# An antibody Fv against a charged face of an OmpA-like domain

The site on this OmpA-like domain-containing protein from Alphaproteobacteria posed a problem of mixed charge. Arginines lay among aspartates and a glutamate on a largely helical surface with few hydrophobic side chains, so a binder residue pairing with one charge risked approaching another of its own sign.

Target sequence: MDRRAIVDIIAERLEQILPCYSLGSRARWSDKCNSGLAVIEALQIEGHTDADGSAFNNMVLSTARANSTFAAMTDREPGLIDHLNFRNQPVISVAGYGEMRPVAPNDSPEDKATNRRMDLRIIMYVPRQTEEIERIREKLSAGLSGEQP

Starting antibody: VH: EVQLQESGPSLVKPSQTLSLTCSVTGDSVFYHEWSWIRKFPGNKLEYMGYIDLDGDTYYHPSLKSRISITRDTSKNQYYLQLNSVTTEDTATYYCARDRLKYWGQGTSVTVSS VL: DIVLTQSPATLSVTPGDSVSLSCRASQSVSINLHWYQQKSHESPRLLIKYASQLVSGIPSRFSGSGSGTDFTLSINSVETEDFGMYFCQQSRVSPLTFGGGTKLEIK

Predicted structure:
């Protein structure tokens, strides 16, 4: 399977989803798509390796994989960097984890292939007080009208 | 700046193995995706396959039984091996990095008796 | 495999003309369609990525459009350095495939 095509499909899907759950110029919230008023805080592209080689090289490799994925996704969907969190910051970011977060034992070629992966982590904003819910609705709604309060 | 240079024989006999080298300067072969593409007489391009950051390979199905792409990080090179060639493998062969942003200059290979 | 059919096979034009080159895919490739130029004795050069994104350093007289199965490369006011071969390439479905090319020639 061609991993390049998978990355492009993921970018396409994210651009379909994020307008309803993010802020900024590309926001397209409606009560129908997001009645729960969920807002994405962060979207992290995580690179991972198997346990072969040195820990330092694996950290460098995992970070390079995450950067390469970010570049490919933003080439396919340039608007991905315009989705903002509640603090007006782009939600997308990258991280490398080297070999430190295996999902399979590193005992066989199959296990090692499973650990050599890119994960996509979506972190939601958790409001701390009820008053924030109305501010969230206000910010989500502002993107649709183009008019300021 | 990244530069790619193909090298290898310009003439190969049928049934032999074609072996080509891509020498890379300005970057490390370990951290990118490295491709082989060929252009037949008549201007037809074929994407042959690539090797990714993990060393995993992806080949055109019509070539899968006779193609091998490998890399050597100590020499900063990657290689094409094509077994059991016929005259239909006569082409200009290119190495390229990533999603075909950077190309080598190409090397002409003729397969004939 | 996805077949990309380019038309016309040859397009003869005078510098200053505006032209459109067609690429048709045998099944949808979404916007995963890229355009290359190859002049005699040179390597291919990427012009347009993802159907319509102009690559940095490519003159603005080049543009691309389309999605799904029908794609167009447009050259507004052809210049003498534009003559050569033009290929489309899809990256939606493995194996990656190229079109048969359109030759843009003088006259």
């Amino acid at each position: 399977m061609d991993r390049r095509a998978i990355v492009d499909i993921i970018a396409e899907r994210l651009e379909q989803i994020l307008p309803c759950y993010s802020l900024g110029s590309r926001a397209r919230w409606s009560d129908k798509c997001n009645s729960g008023l969920a807002v994405i805080e962060a979207l992290q592209i995580e690179g991972h390796t198997d346990a072969d080689g040195s820990a330092f090289n694996n950290m460098v490799l995992s970070t390079a994989r995450a950067n390469s994925t970010f570049a490919a996704m933003t080439d396919r969907e340039p608007g991905l960097i315009d989705h903002l969190n509640f603090r007006n910051q782009p939600v997308i970011s990258v991280a490398g984890y080297g070999e430190m977060r295996p999902v399979a034992p590193n005992d066989s070629p199959e296990d090692k292939a499973t650990n050599r992966r890119m994960d996509l982590r979506i972190i939601m904003y958790v409001p701390r007080q009820t008053e924030e819910i109305e501010r969230i609705r206000e910010k989500l709604s502002a993107g649709l009208s183009g008019e300021q309060p | 700046e990244v530069q790619l240079q193909e090298s290898g024989p310009s003439l190969v006999k049928p049934s032999q193995t074609l072996s080509l080298t891509c020498s890379v300067t300005g970057d490390s072969v370990f951290y990118h995706e490295w491709s082989w593409i060929r252009k037949f007489p008549g201007n037809k391009l074929e994407y042959m396959g690539y090797i990714d950051l993990d060393g995993d390979t992806y080949y055109h199905p019509s070539l899968k039984s006779r193609i091998s792409i490998t890399r050597d990080t100590s020499k900063n090179q990657y290689y094409l091996q094509l077994n059991s060639v016929t005259t239909e493998d006569t082409a200009t062969y290119y190495c390229a990095r990533d999603r075909l942003k950077y190309w080598g200059q190409g090397t002409s290979v003729t397969v004939s008796s | 495999d996805i077949v990309l059919t380019q038309s016309p096979a040859t397009l003869s034009v005078t510098p200053g003309d505006s032209v459109s080159l067609s690429c048709r895919a045998s099944q949808s490739v979404s916007i995963n369609l890229h355009w290359y130029q190859q002049k005699s004795h040179e390597s291919p050069r990427l012009l347009i990525k993802y159907a319509s994104q102009l690559v940095s350093g490519i003159p603005s007289r080049f543009s691309g459009s389309g999605s799904g199965t029908d794609f167009t490369l447009s050259i507004n006011s052809v210049e003498t350095e534009d003559f050569g071969m033009y290929f489309c390439q899809q990256s939606r479905v493995s194996p990656l495939t190229f079109g048969g090319g359109t030759k843009l020639e003088i006259k």

Numbering runs sequentially along each chain shown. All structures here were predicted, and every binding outcome was computed from them rather than measured.

## Around the target's amino terminus

Trial 1 applied heavy-chain D52E/D56E to the starting design, the current lead at the outset. Both aspartates had formed salt bridges with target Arg3. Predicted binding showed no real change, and the pair was not kept. Both glutamates held Arg3, and Glu56 also bridged to target Arg116. These flexible arginines apparently accommodated either length of acid.

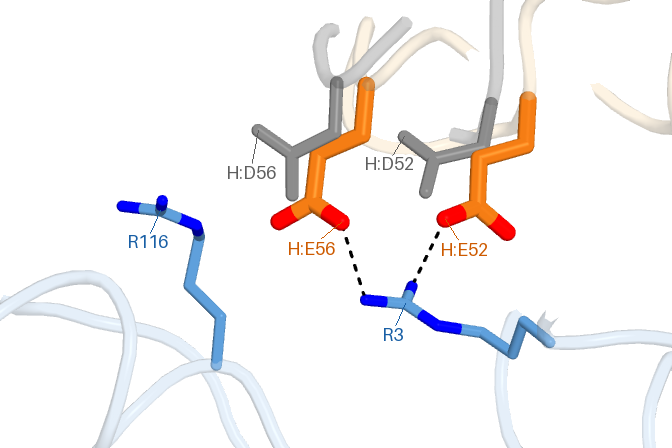
Heavy-chain D52E/D56E beside target Arg3 and Arg116, with old side chains gray, new ones orange and target residues blue. These views use one predicted model apiece and draw its polar contacts as dashes; the discussion ignores those that don't recur across predictions.

Trial 2 combined heavy-chain D98A with light-chain L96I. Asp98 had a backbone hydrogen bond with target Arg4, while Leu96 grazed target Asp2 and Arg4. In this variant, the modelled bond with the target was about as strong as in the current lead, which stayed. Ala98 only brushed Arg4 and Ile96 remained marginal, suggesting that the lost hydrogen bond was dispensable here.

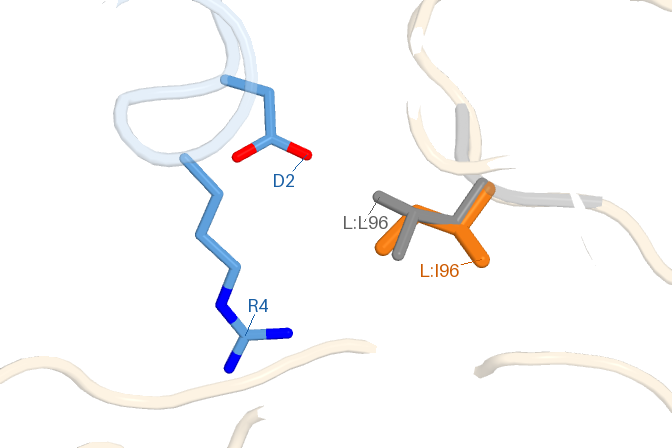
Light-chain L96I near target Asp2 and Arg4.

## The flanking helices

Trial 3 paired heavy-chain D54S with light-chain Q53R. Asp54 had bridged target Arg3 and Arg65 and rested against Arg116. Gln53 had hydrogen-bonded to the backbone of target Asp75 and packed against Pro78. The pair left the antibody a stronger predicted binder and became the current lead. Arg53 preserved the glutamine's contacts and added a salt bridge to Asp75, while Ser54 hydrogen-bonded to Arg65. The new charge pair may have helped, as may thinning the acidic cluster at heavy-chain 52, 54 and 56.

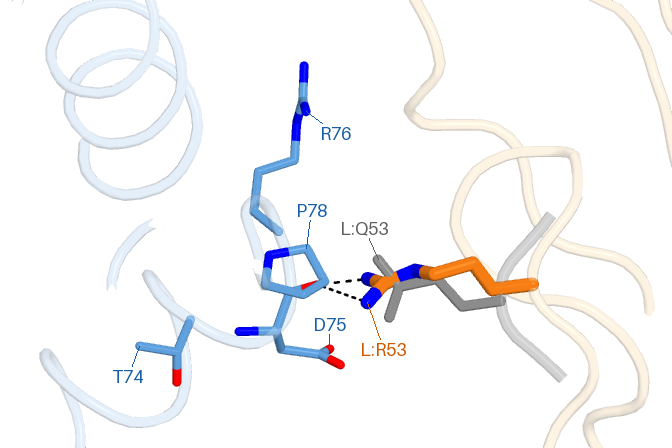
Light-chain Q53R with target Thr74, Asp75, Arg76 and Pro78.

Trial 4 made heavy-chain E33D and light-chain V29I/N32D. Glu33 had a salt bridge with target Arg4, Val29 had no stable target contact, and Asn32 hydrogen-bonded to target Asp8 and Arg76. The variant's computed grip was tighter than before, and all three replacements entered the current lead. Asp32 formed a salt bridge with Arg76, despite lying near the like-charged Asp8. Asp33 scarcely reached Arg4, and Ile29 stayed off the target. The Arg76 pairing was a plausible contributor, though it was not isolated.

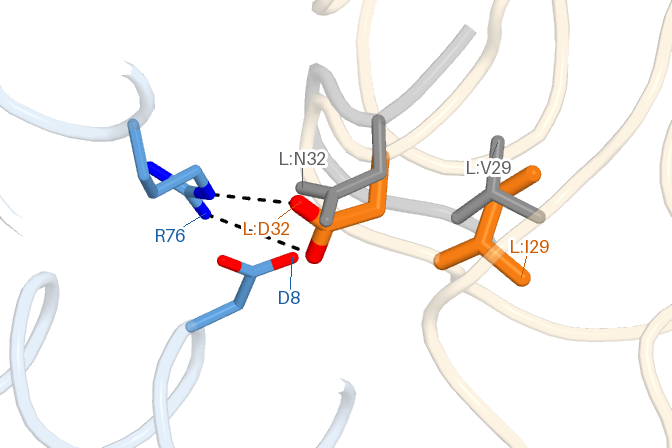
Light-chain V29I/N32D with target Asp8 and Arg76.

Trial 5 was light-chain S30R, at a serine that by then hydrogen-bonded to target Glu12. Against the current lead, predicted binding was essentially unchanged, and serine stayed. Arg30 formed a salt bridge with Glu12, but light-chain Arg92 already paired with that acid, so another cation may have had little to add.

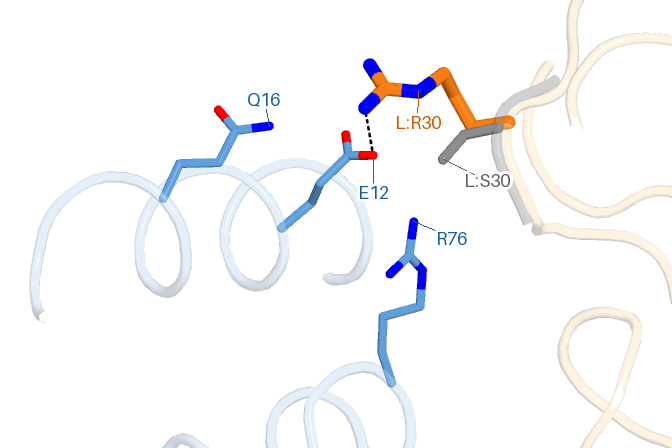
Light-chain S30R with target Glu12, Gln16 and Arg76.

## Heavy-chain CDR2 and light-chain CDR3

Trial 6 joined heavy-chain Y50W/S54D to light-chain S94E. Tyr50 had hydrogen-bonded to target Asp2 and packed against Asp2 and Arg4. Ser54 bonded to target Arg65, and Ser94 to the Asp2 backbone. The modelled bond with the target was weaker than in the current lead, and the set was dropped. Trp50 made the same kinds of contact, and Asp54 regained its bridges to Arg3 and Arg65, but heavy-chain Asp56 lost Arg116. Glu94 put negative charge beside Asp2. That repulsion or the restored acidic cluster could have been the cost.

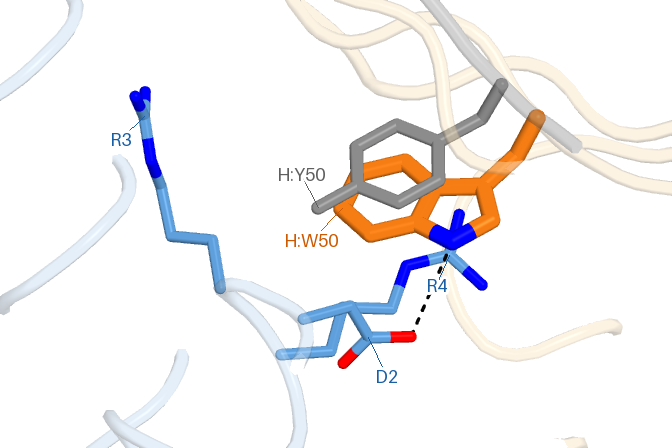
Heavy-chain Y50W with target Asp2, Arg3 and Arg4.

Trial 7 made heavy-chain Y31T/D52E and light-chain R92G. Tyr31 had lain against target Val60 and Ala64, and Asp52 bridged Arg3. Arg92 packed against target Ile9 and paired with Glu12, although close to Arg13 and Arg76. These replacements left a much weaker predicted binder and were discarded. Glu52 bridged Arg3 and Arg65, whereas Thr31 and Gly92 made no lasting contact. Since Glu52 had been tolerated in trial 1, losing one or both large side chains seemed the likelier cause.

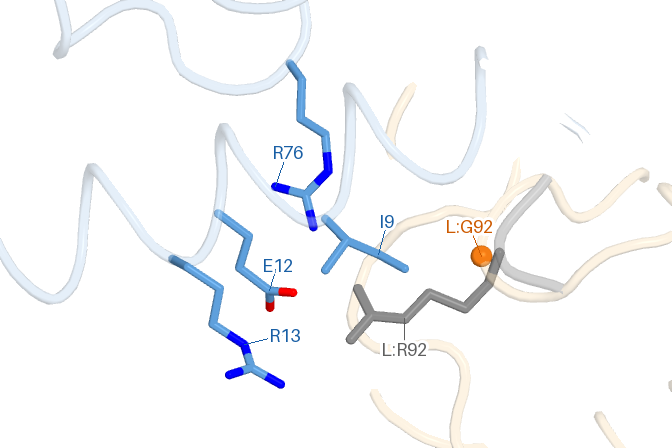
Light-chain R92G with target Ile9, Glu12, Arg13 and Arg76.

Trial 8 combined heavy-chain S54G and light-chain S94Y, replacing serines that hydrogen-bonded to target Arg65 and the Asp2 backbone, respectively. The computed grip was no tighter or looser than before, so the current lead stood. Gly54 only skimmed target Leu61 and Arg65, and Tyr94 packed against Asp2. Neither hydrogen bond appeared essential in this combination.

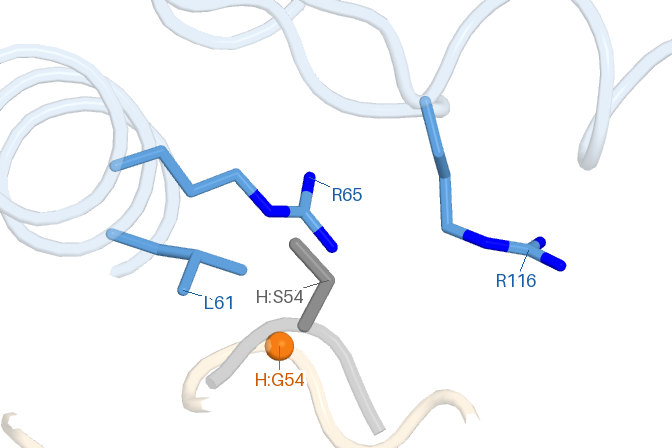
Heavy-chain S54G with target Leu61, Arg65 and Arg116.

Trial 9, heavy-chain Y58F, altered a tyrosine that both hydrogen-bonded to and packed against target Arg3. Predicted binding was level with the current lead, and tyrosine was retained. Phe58 still packed against Arg3, which suggested that the hydroxyl contributed little.

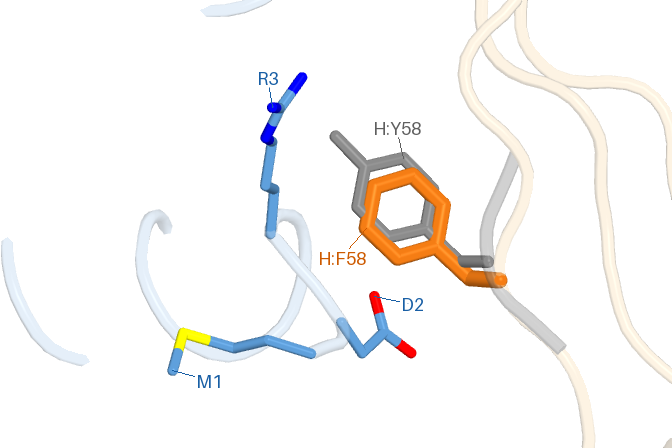
Heavy-chain Y58F with target Met1, Asp2 and Arg3.

## Side chains facing the target's arginines

Trial 10 restored three starting residues through heavy-chain D33E/S54D and light-chain D32N. Asp33 had grazed target Arg4, Ser54 bonded to Arg65, and Asp32 bridged Arg76 near Asp8. The modelled bond with the target was far weaker than in the current lead, and the reversions were rejected. Glu33 and Asp54 recovered their salt bridges, while Asn32 returned to hydrogen bonds with Asp8 and Arg76. Extra salt bridges thus did not ensure a better prediction. At least one of the displaced residues evidently mattered, but the contacts did not show which.

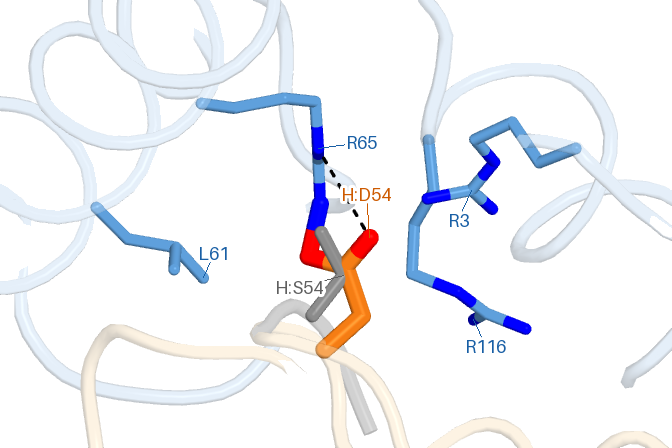
Heavy-chain S54D with target Arg3, Leu61, Arg65 and Arg116.

Trial 11 was light-chain D32Q/R53N/R92D. The old residues had formed salt bridges with target Arg76, Asp75 and Glu12, respectively, and the arginines also packed against Pro78 and Ile9. The set left a weaker predicted binder and was not adopted. Gln32 merely brushed target Ala5 and Asp8, Asn53 lost steady contact, and Asp92 made a backbone-to-backbone hydrogen bond with Asp2. Dismantling the light chain's complementary charge pattern probably explained the decline.

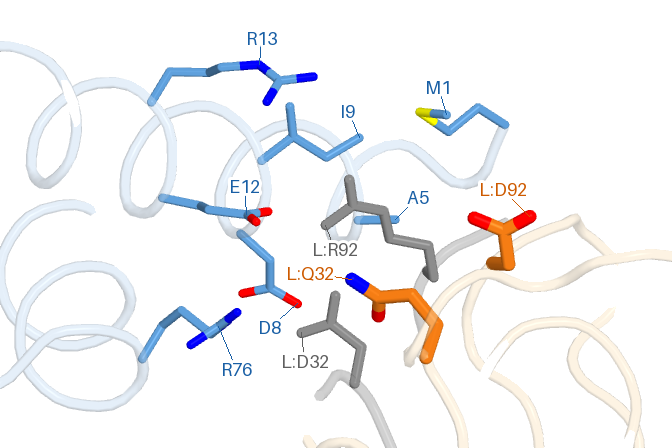
Light-chain D32Q/R92D with target Met1, Ala5, Asp8, Ile9, Glu12, Arg13 and Arg76.

## The chain junction and the aromatic residues

Trial 12 was light-chain L96P, at a leucine with only glancing contact to target Arg4. The variant's computed grip was tighter than before, and it became the current lead. Pro96 itself hardly touched target Asp2, but its surroundings shifted. Heavy-chain Asp33 now packed against Arg4 and light-chain Ser94 against Asp2, while heavy-chain Tyr58 left Arg3 and heavy-chain Tyr50 stopped packing against Asp2. Proline restricts backbone motion, so the benefit may have come from loop shape; direct contacts did not explain it.

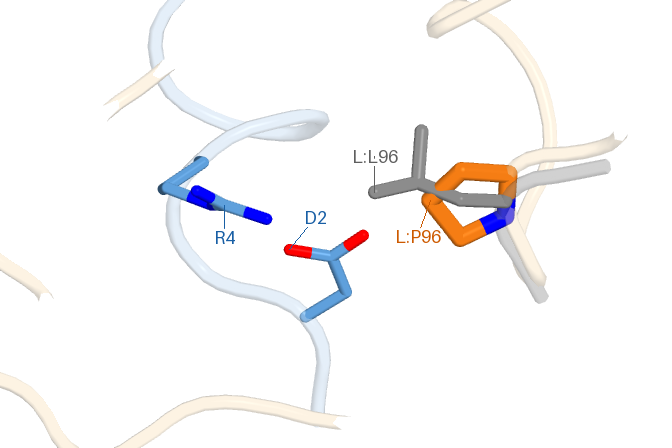
Light-chain L96P near target Asp2 and Arg4.

Trial 13 made heavy-chain S35T and light-chain Y50G/P96G. Ser35 had grazed target Arg4, Tyr50 lay against Asp75 and Arg76, and Pro96 skimmed Asp2. Predicted binding regressed from the current lead, which was kept. Thr35 gained a hydrogen bond to Arg4, but neither glycine held the target. Lost aromatic packing or looser loops could have outweighed the new bond.

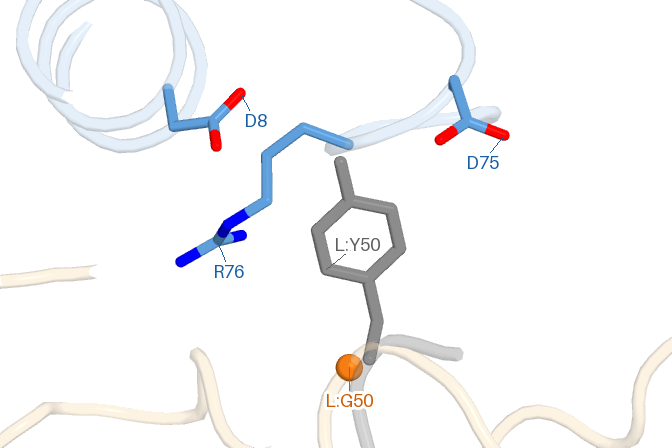
Light-chain Y50G with target Asp8, Asp75 and Arg76.

Trial 14, heavy-chain F30V, replaced a ring resting on target Leu61. The modelled bond with the target was about as strong as in the current lead, and phenylalanine stayed. Val30 made no consistent contact, while heavy-chain Arg99 gained packing against Arg4. The ring seemed expendable, perhaps because heavy-chain Leu53 also covered Leu61.

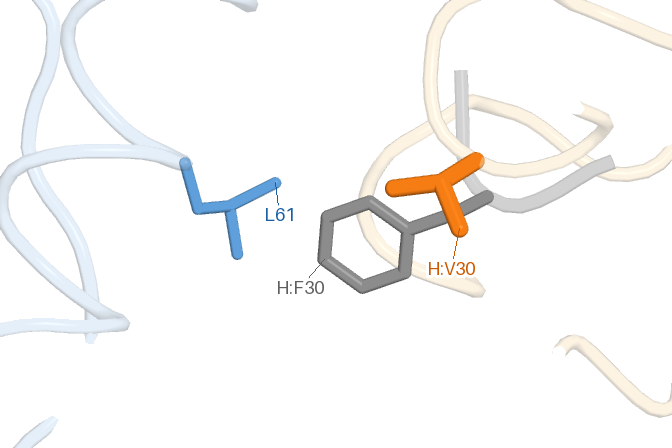
Heavy-chain F30V beside target Leu61.

Trial 15 paired heavy-chain S35A with light-chain S94Y. Ser35 had lightly touched target Arg4, and Ser94 hydrogen-bonded to and packed against Asp2. The pair left a weaker predicted binder and was set aside. Ala35 lost contact and Tyr94 kept only the packing. Backbone-mediated hydrogen bonds from heavy-chain Tyr50 to Arg3 and heavy-chain Asp98 to Arg4 also disappeared. Tyr94 had been tolerated in trial 8, before Pro96 was present, so either Ala35 or the changed loop context might have been responsible.

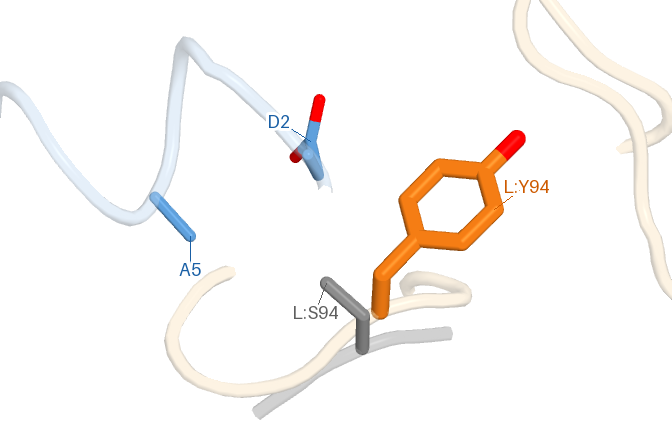
Light-chain S94Y with target Asp2 and Ala5.

## The whole interface

The best design overall came from trial 12 and carried heavy-chain E33D/D54S and light-chain V29I/N32D/Q53R/L96P. Its interface was confidently modelled, and its predicted binding was far better than that of the starting antibody.

Final antibody: VH: EVQLQESGPSLVKPSQTLSLTCSVTGDSVFYHDWSWIRKFPGNKLEYMGYIDLSGDTYYHPSLKSRISITRDTSKNQYYLQLNSVTTEDTATYYCARDRLKYWGQGTSVTVSS VL: DIVLTQSPATLSVTPGDSVSLSCRASQSISIDLHWYQQKSHESPRLLIKYASRLVSGIPSRFSGSGSGTDFTLSINSVETEDFGMYFCQQSRVSPPTFGGGTKLEIK

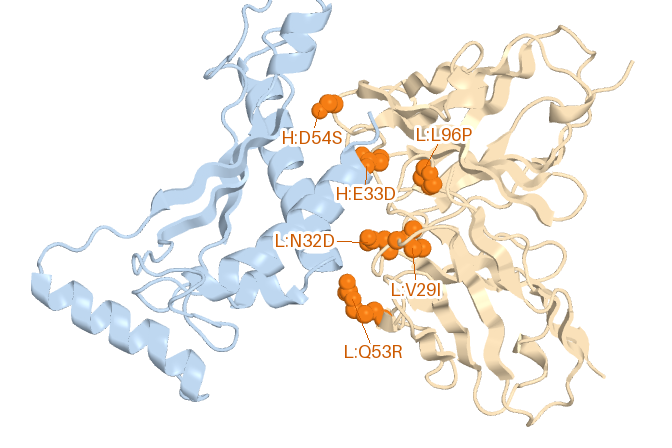
The final complex, with the target pale blue, the antibody pale orange and side chains that differ from the start as orange spheres.

The predictions favored a light chain that matched the target's mixed charges: Asp32 against Arg76, Arg53 and Lys49 against Asp75, and Arg92 against Glu12, with Tyr50 packing over Asp75 and Arg76. Proline at light-chain 96 was the only replacement shown to help on its own.

On the heavy chain, the favored design set acids at 52 and 56 against target Arg3, with either length tolerated, and a small neutral residue at 54 near Arg65. Asp33, Tyr47 and Tyr50 surrounded target Arg4, Arg99 paired with Asp8, and Tyr31 and Leu53 covered the patch around Ala64. The heavy-chain Phe30 ring and Tyr58 hydroxyl appeared optional.

The predictions disfavored combinations that restored an acid at heavy-chain 54, placed one at light-chain 94 beside target Asp2, altered heavy-chain Ser35, or removed heavy-chain Tyr31, light-chain Tyr50 or the light chain's salt bridges. Each of these cautions rested on grouped replacements, so none fixed the blame on a single residue.